# Mutating a minibinder against a bacterial DUF3795 protein

The target is a DUF3795 domain-containing protein from bacteria.

Target sequence: MQPVLSRCGYRCDLCLAYKPNVEKTPANQQILSDGWFKYFGFRIEAANIVCDGCMGDHLKLIDLACPVRPCVIEKGLQTCAACDEYVCEKLKERMVIFEEVKQRMRNDIPEDDYYYLIQPYENKRRLNYYKLTGEIIK

Starting binder sequence: SKKMLRRKVNKFVLEYLQEKGIKFLKEHGKLNRYAEQKAIDIVFDLFMNNKQLIALIDEVVEKGMSEEEYKKYIEERIQGVIDELKEKLKKVN

This is the structural model for those sequences.
């Protein structure tokens, strides 16, 4: 599968909720349902966890309240990496920073939880790398 | 094109500085995932704000240097930027 960098810099291709990934391994929907509740405090029932990714049209999305997608579209941009106000408050609301998650949990994060539930959403470095190189970093 | 050259030069410099930062953290017993993320953040800040680095990359791009040329040119002139990176990393807890 080709890398898919979302408008806010998430890696949709790494996200277990992305429709191709759900079709390949449906059992991972429960991993996300439990993991998103554990780490981010929201619950979506596993059977409803499917996402088309935010780059297309007429989409089923997980984050219906995202402030980033409508902003980027209104400005005619592909991603926040191209925005003159790069790292604005809207983007900050959707940034996932590993050390902040670790501090909030007051515990070490299991390696599998990092790869399934944190790494796909670590957008700051991906947007920065894309801004400088035109490439999508893992 | 000059856009593509800038992207290649940026990638080289980014990877070069990150390698130097990670090596410094390891040598000082500070390497962990948090410190590595901070090093990456500092390197990106240098690209945005360090006038000597910005000017160095601009000159390489403007002159259209080949890969062999810009790697050598940059390595000979980037020590001041590396020193600033190390000074900032000394403050990482």
């Amino acid at each position: 599968m080709q890398p898919v960098l979302s408008r806010c810099g998430y890696r949709c291709d790494l996200c277990l909720a992305y429709k191709p990934n759900v079709e390949k391994t449906p059992a991972n929907q429960q991993i996300l349902s439990d993991g998103w509740f554990k780490y981010f405090g929201f619950r979506i029932e596993a059977a409803n966890i499917v996402c088309d990714g935010c780059m297309g049209d007429h989409l089923k999305l997980i984050d219906l309240a995202c402030p980033v997608r409508p902003c980027v579209i209104e400005k005619g941009l592909q991603t926040c990496a191209a925005c003159d106000e790069y790292v604005c408050e809207k983007l900050k609301e959707r940034m996932v920073i590993f050390e902040e998650v670790k501090q909030r949990m007051r515990n070490d994060i299991p390696e599998d939880d990092y790869y399934y539930l944190i790494q796909p959403y670590e957008n700051k470095r991906r947007l920065n790398y894309y801004k400088l190189t035109g490439e999508i970093i893992k | 094109s000059k856009k593509m050259l800038r992207r290649k030069v940026n990638k080289f410099v980014l990877e070069y500085l990150q390698e130097k930062g990670i090596k410094f953290l390891k040598e000082h017993g500070k390497l962990n995932r948090y410190a590595e993320q901070k090093a990456i953040d500092i390197v990106f800040d240098l690209f945005m704000n360090n006038k000597q680095l910005i000017a160095l990359i601009d000159e390489v791009v403007e002159k259209g240097m080949s890969e062999e040329e810009y790697k050598k040119y940059i390595e000979e002139r980037i020590q001041g930027v590396i020193d600033e990176l190390k000074e900032k990393l000394k403050k990482v807890n």

All structures and binding effects described here are computed, not measured.

## 1. K11H

Problem: The starting binder is our first template, the design against which a mutant is judged. What happens if K11, on its first helix, becomes histidine?

Solution: The mutant is predicted to bind more weakly. Binder K11 lies against the target's T133 and E135 and forms a salt bridge with E135. Histidine touches both but loses the bridge, probably because it is shorter and mostly uncharged at neutral pH. Binder F44 also loses contact with target R125. The template keeps K11.

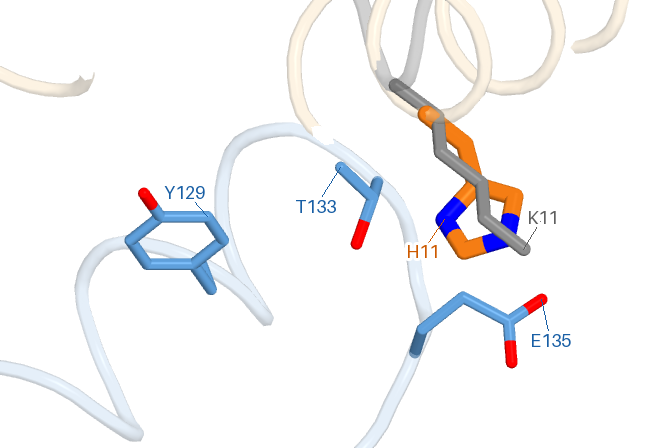
K11H beside target Y129, T133 and E135, with the old side chain in gray, the new one in orange and target residues in blue. Dashes in these pictures mark polar contacts in a single prediction; the text goes by what most predictions agree on, which may be fewer bonds.

## 2. F44V

Problem: On the binder's second helix, F44V trades an aromatic ring for a small branched side chain. How does binding respond?

Solution: Predicted binding is essentially unchanged. F44 touches the target's R125, N128, Y129 and L132, whereas valine reaches only N128. However, salt bridges appear from binder D41 to target R125 and from binder D45 to target K124, and these may offset the lost packing. The mutation is not carried forward.

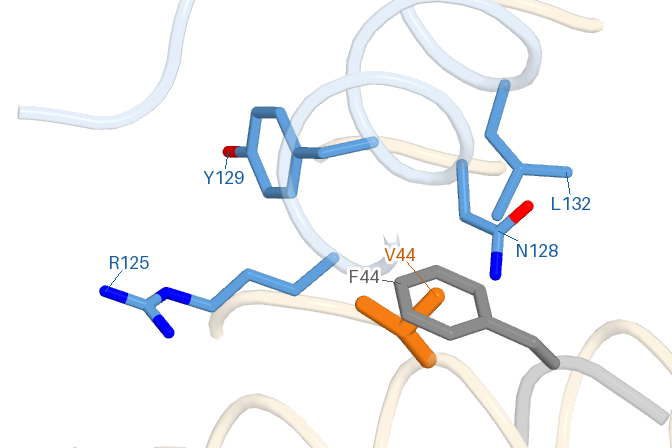
F44V with target R125, N128, Y129 and L132.

## 3. K11E

Problem: K11E reverses a charge on the binder's first helix. What do you expect?

Solution: This mutation is predicted to weaken binding greatly. Glutamate still touches target T133, but both the packing and the salt bridge with target E135 disappear, as does the contact between binder F44 and target R125. The penalty exceeds that of histidine, plausibly because an acid is unwelcome near another acid. K11 stays.

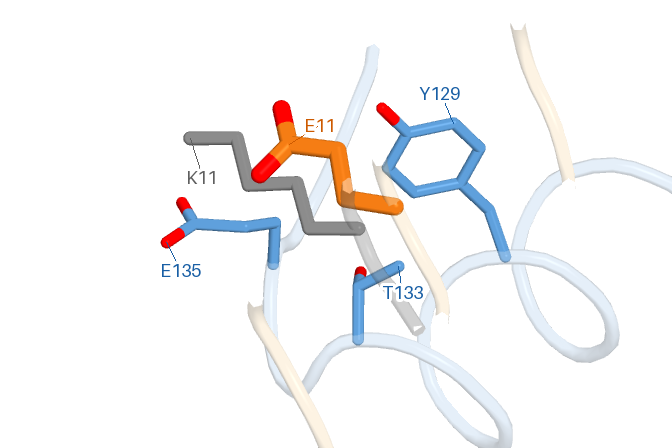
K11E near target Y129, T133 and E135.

## 4. R7T

Problem: One turn earlier on the same binder helix, what does R7T do?

Solution: Predicted binding is reduced. The long arginine rests against the target's T133 and G134, where a helix gives way to a loop. Threonine touches only T133. No salt bridge is involved, so the likely cost is lost reach, although threonine also suits a helix less well. The template retains R7.

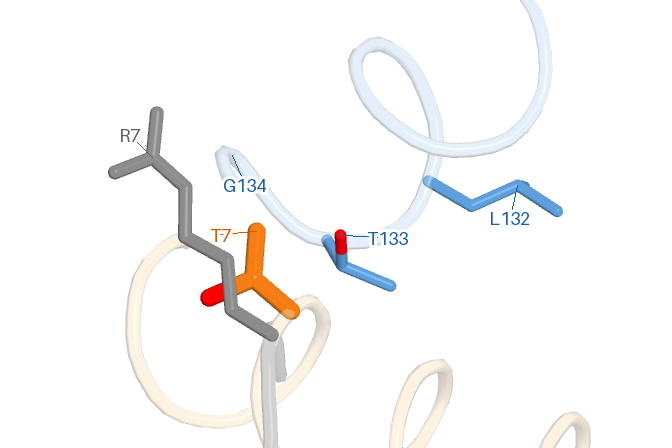
R7T alongside target L132, T133 and G134.

## 5. Q37L

Problem: Q37L replaces a polar side chain on the binder's second helix with a hydrophobic one. What follows?

Solution: The mutant is predicted to bind about as tightly as the template. Q37 only grazes target E122 and R125, while leucine settles against target Y114, Q119 and R125. Binder Y34 also gains contact with Y114. The contacts do not explain why this extra packing brings no benefit, and Q37 remains.

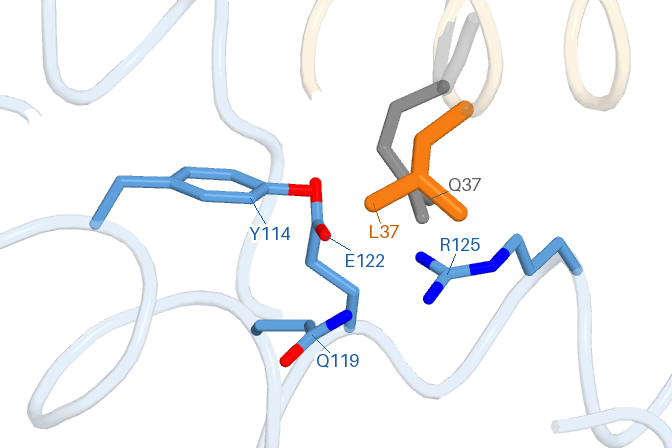
Q37L with target Y114, Q119, E122 and R125, the old binder superimposed on the new pose.

## 6. N10M

Problem: Suppose N10, on the binder's first helix, becomes methionine. How does this mutant fare?

Solution: It is predicted to bind far more weakly. N10 touches target L132 and hydrogen-bonds to its backbone, a bond that methionine's nonpolar side chain is ill equipped to replace. That bond may help position the helix, but the mutant cannot be placed reliably on the target, so its contacts are unknown and the explanation is tentative. N10 is kept.

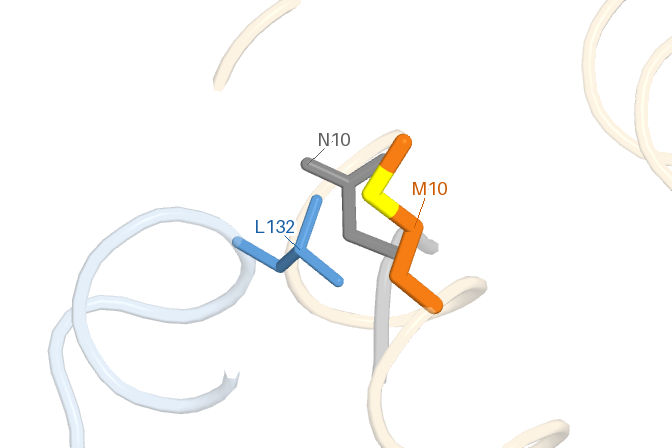
N10M next to target L132.

## 7. L14F

Problem: L14F puts an aromatic ring on the binder's first helix. What is the effect?

Solution: The mutation is predicted to strengthen binding. Leucine contacts target Y129 alone, while phenylalanine keeps that contact and extends to I137 in a target loop. The larger side chain probably covers more hydrophobic surface by spanning the two residues. The L14F mutant becomes the template.

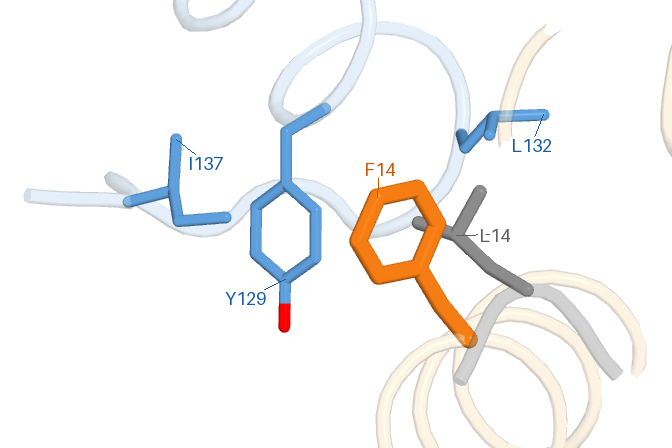
L14F with target Y129, L132 and I137.

## 8. F47Y

Problem: F47Y adds a hydroxyl group to a ring on the binder's second helix. What does that do to binding?

Solution: Predicted binding stays about the same. Either ring leans on target L132, and the hydroxyl finds no hydrogen-bond partner on the target, which suggests that the shared ring supplies the contact. Elsewhere, binder Y34 loses its packing against target E99. The template keeps F47.

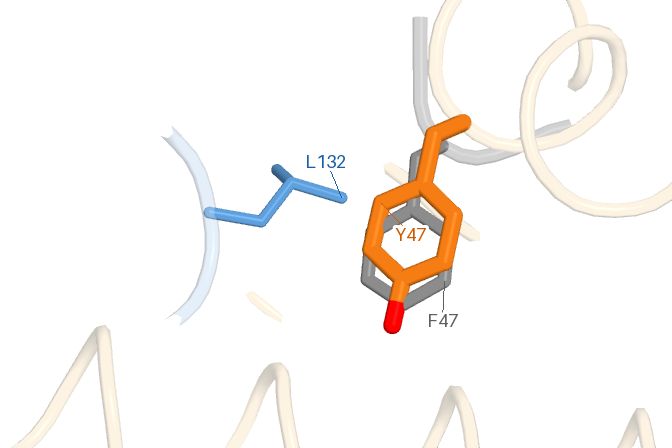
F47Y beside target L132.

## 9. K38H

Problem: How does the template respond when K38, on its second helix, becomes histidine?

Solution: There is no appreciable change in predicted binding. K38 forms a salt bridge with target E99, whereas histidine makes no lasting contact with the target. The bridge may be worth little, or a new contact between binder Q37 and target Y114 may compensate. Compare K11H: the same substitution can have different costs at different salt bridges. K38 stays.

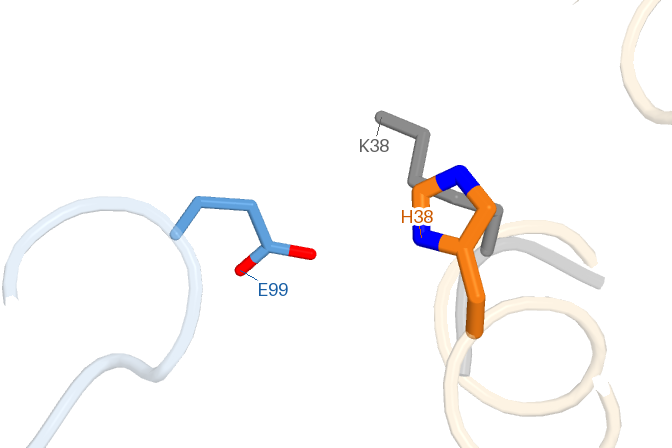
K38H near target E99.

## 10. K11F

Problem: Back on the binder's first helix, what if position 11 carries a large hydrophobic ring, as in K11F?

Solution: The mutant is predicted to bind more weakly. Like lysine, phenylalanine lies against target T133 and E135, but it cannot form the salt bridge with E135. Since the packing partners are preserved, the missing positive charge is the likeliest cause. The mutation is set aside.

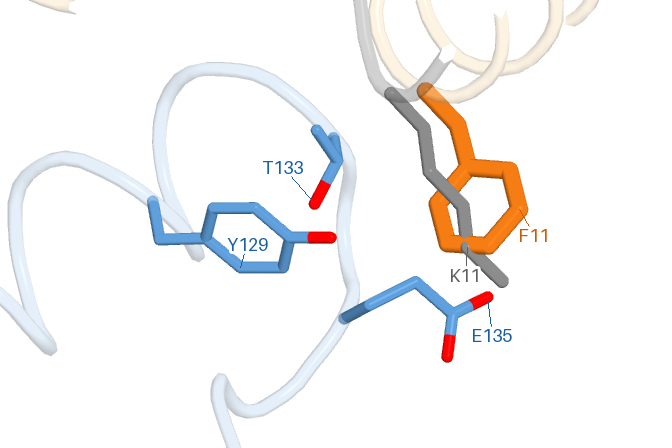
K11F with target Y129, T133 and E135.

## 11. K11Q

Problem: Glutamine is flexible, polar and neutral. How does K11Q compare with the template?

Solution: Predicted binding is reduced. Glutamine stays in touch with target T133 but gives up lysine's packing and salt bridge with target E135. Packing between binder Y34 and target E99 is lost too. Polarity alone seems to be no substitute for charge here, so K11 remains.

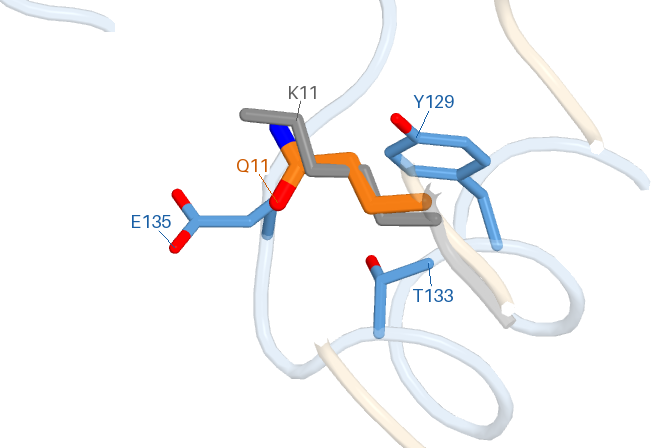
K11Q alongside target Y129, T133 and E135.

## 12. K11E

Problem: What does K11E do now that the template carries L14F?

Solution: It is predicted to weaken binding severely. Glutamate keeps the contact with target T133, but in place of the salt bridge it sets a negative charge close to target E135. Binder R33 also loses its packing against target Y114. The added reach of binder F14 apparently cannot make up for turning attraction into repulsion. The template is unchanged.

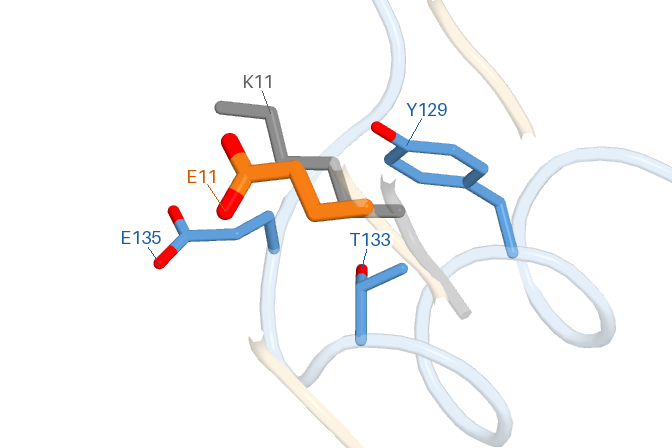
K11E among target Y129, T133 and E135.

## 13. Q37W

Problem: Q37W places the largest side chain on the binder's second helix. What is your prediction?

Solution: The mutant is predicted to bind about as well as the template. In this template, Q37 touches target R125 and hydrogen-bonds to it. Tryptophan lies against both R125 and target Y114, and bonds to Y114 instead. This looks like an even exchange at a site with room to spare. Q37 is retained.

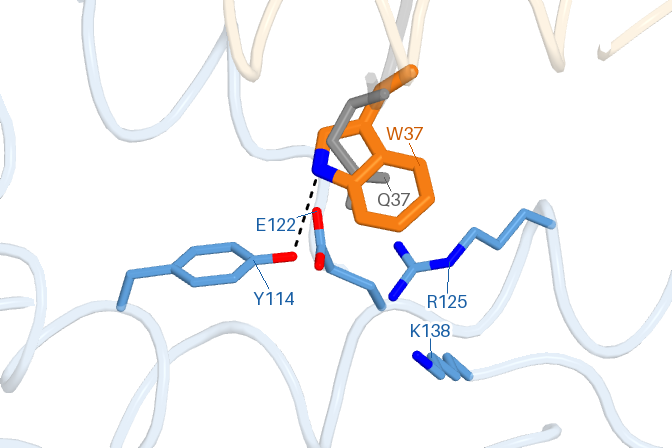
Q37W with target Y114, E122, R125 and K138.

## 14. F44N

Problem: F44N makes a position on the binder's second helix small and polar. How does it fare?

Solution: Predicted binding is roughly unchanged. Here F44 contacts target N128 and L132. Asparagine keeps N128, loses L132 and adds a hydrogen bond to the backbone of target R125. Among other shifts, binder I40 gains contact with target I137. These gains may balance the loss of the ring, and the template keeps F44.

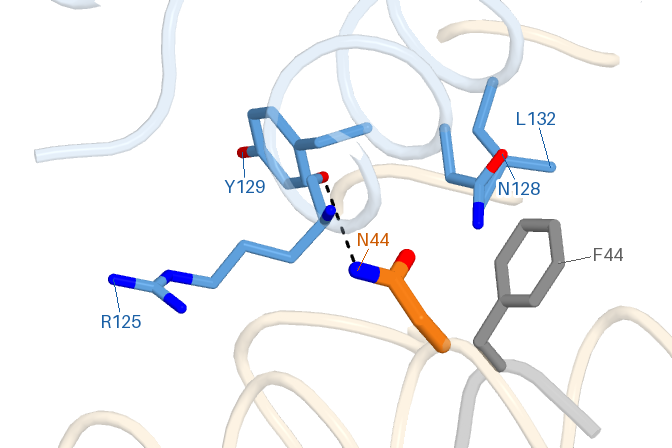
F44N beside target R125, N128, Y129 and L132.

## 15. Y34E

Problem: Y34E exchanges an aromatic residue on the binder's second helix for an acid. What happens?

Solution: The mutant is predicted to bind more tightly. Tyrosine rests against target F98 and E99 and hydrogen-bonds to E99. Glutamate keeps the F98 contact and forms a salt bridge with target K102, although it sits near the like-charged E99. Meanwhile, target R125 swaps a hydrogen bond with binder Q37 for a salt bridge with binder D41. The new charge pairs probably outweigh the repulsion and the lost hydrogen bonds. The template is now L14F+Y34E.

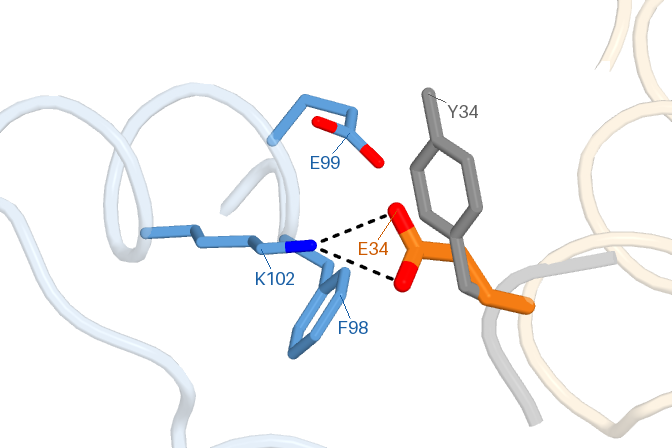
Y34E with target F98, E99 and K102.

## 16. K11E

Problem: With L14F+Y34E in place, how does the binder respond to K11E?

Solution: Predicted binding is sharply reduced. Glutamate still touches target T133, but a like-charge encounter replaces the salt bridge with target E135. The bridges from binder R33 to target E111 and from binder D41 to target R125 also vanish. A large penalty on three different templates points to the local charge reversal as the common cause. K11 is kept.

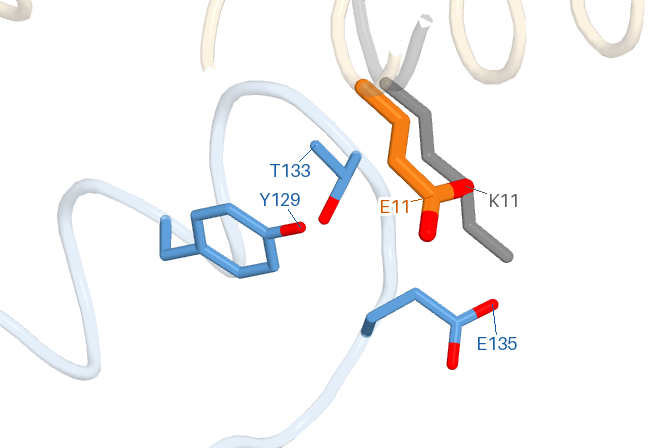
K11E next to target Y129, T133 and E135.

## 17. Q37K

Problem: Q37K adds a positive charge to the binder's second helix. What is the result?

Solution: The mutation is predicted to leave binding much as it is. Q37 now hydrogen-bonds to target Y114 and touches target R125. Lysine does both, reaches target F98 and forms a salt bridge with target E122. However, its charge lies near the positive R125, and binder D41 comes close to the negative target E99. Attraction and repulsion may cancel, and Q37 stays.

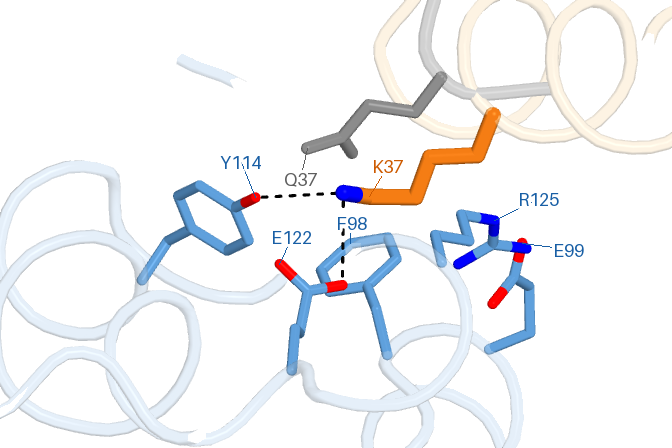
Q37K with target F98, E99, Y114, E122 and R125.

## 18. F44L

Problem: F44L swaps a ring on the binder's second helix for a medium-sized aliphatic side chain. What do you expect?

Solution: Predicted binding is improved. Leucine keeps phenylalanine's contacts with target R125, N128 and Y129 but lets go of L132. Elsewhere, binder R33 gains packing against target E111, and binder K11 loses contact with target T133. The contacts alone do not explain the gain. Leucine may fit more comfortably than the ring while covering more surface than valine or asparagine, though those mutations belong to earlier templates. F44L is carried forward.

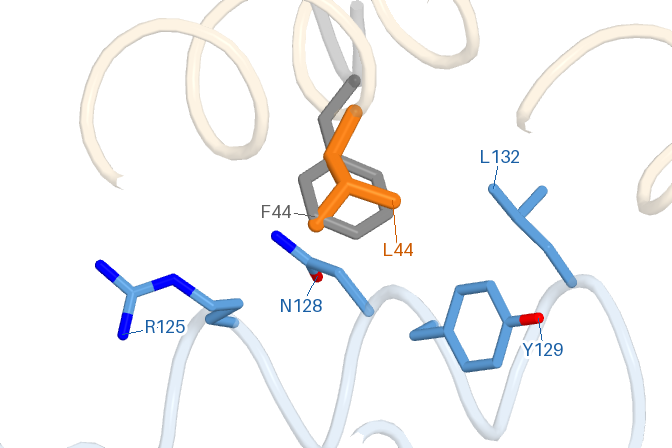
F44L among target R125, N128, Y129 and L132.

## What the target wants from a binder

The best design is L14F+Y34E+F44L, which is predicted to bind far more tightly than the starting binder.

Final sequence: SKKMLRRKVNKFVFEYLQEKGIKFLKEHGKLNREAEQKAIDIVLDLFMNNKQLIALIDEVVEKGMSEEEYKKYIEERIQGVIDELKEKLKKVN

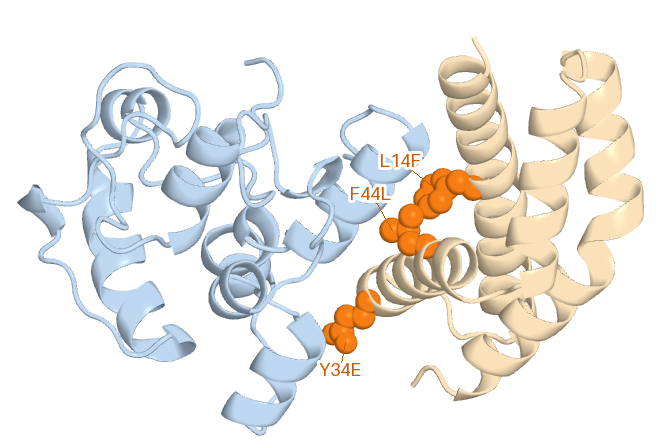
The whole final complex, with the target in pale blue, the binder in pale orange and the side chains that differ from the start as orange spheres.

On the binder's first helix, the predictions favor a long side chain at position 7 to reach target T133 and G134, asparagine at 10 to bond with the backbone of target L132, and lysine at 11 to pair with target E135. At 14 they prefer phenylalanine, which spans target Y129 and I137.

On the second helix, they favor glutamate at 34, beside target F98 and K102, and leucine at 44, against target R125, N128 and Y129. Binder positions 37, 38 and 47 tolerate the mutations tried, and extra contacts at 37 bring no predicted gain. Binder R33, I40 and D41 also meet the target in the final model, but no mutant tests them.

The predictions argue against threonine at binder position 7, methionine at 10 and any loss of positive charge at 11, especially an acid facing target E135.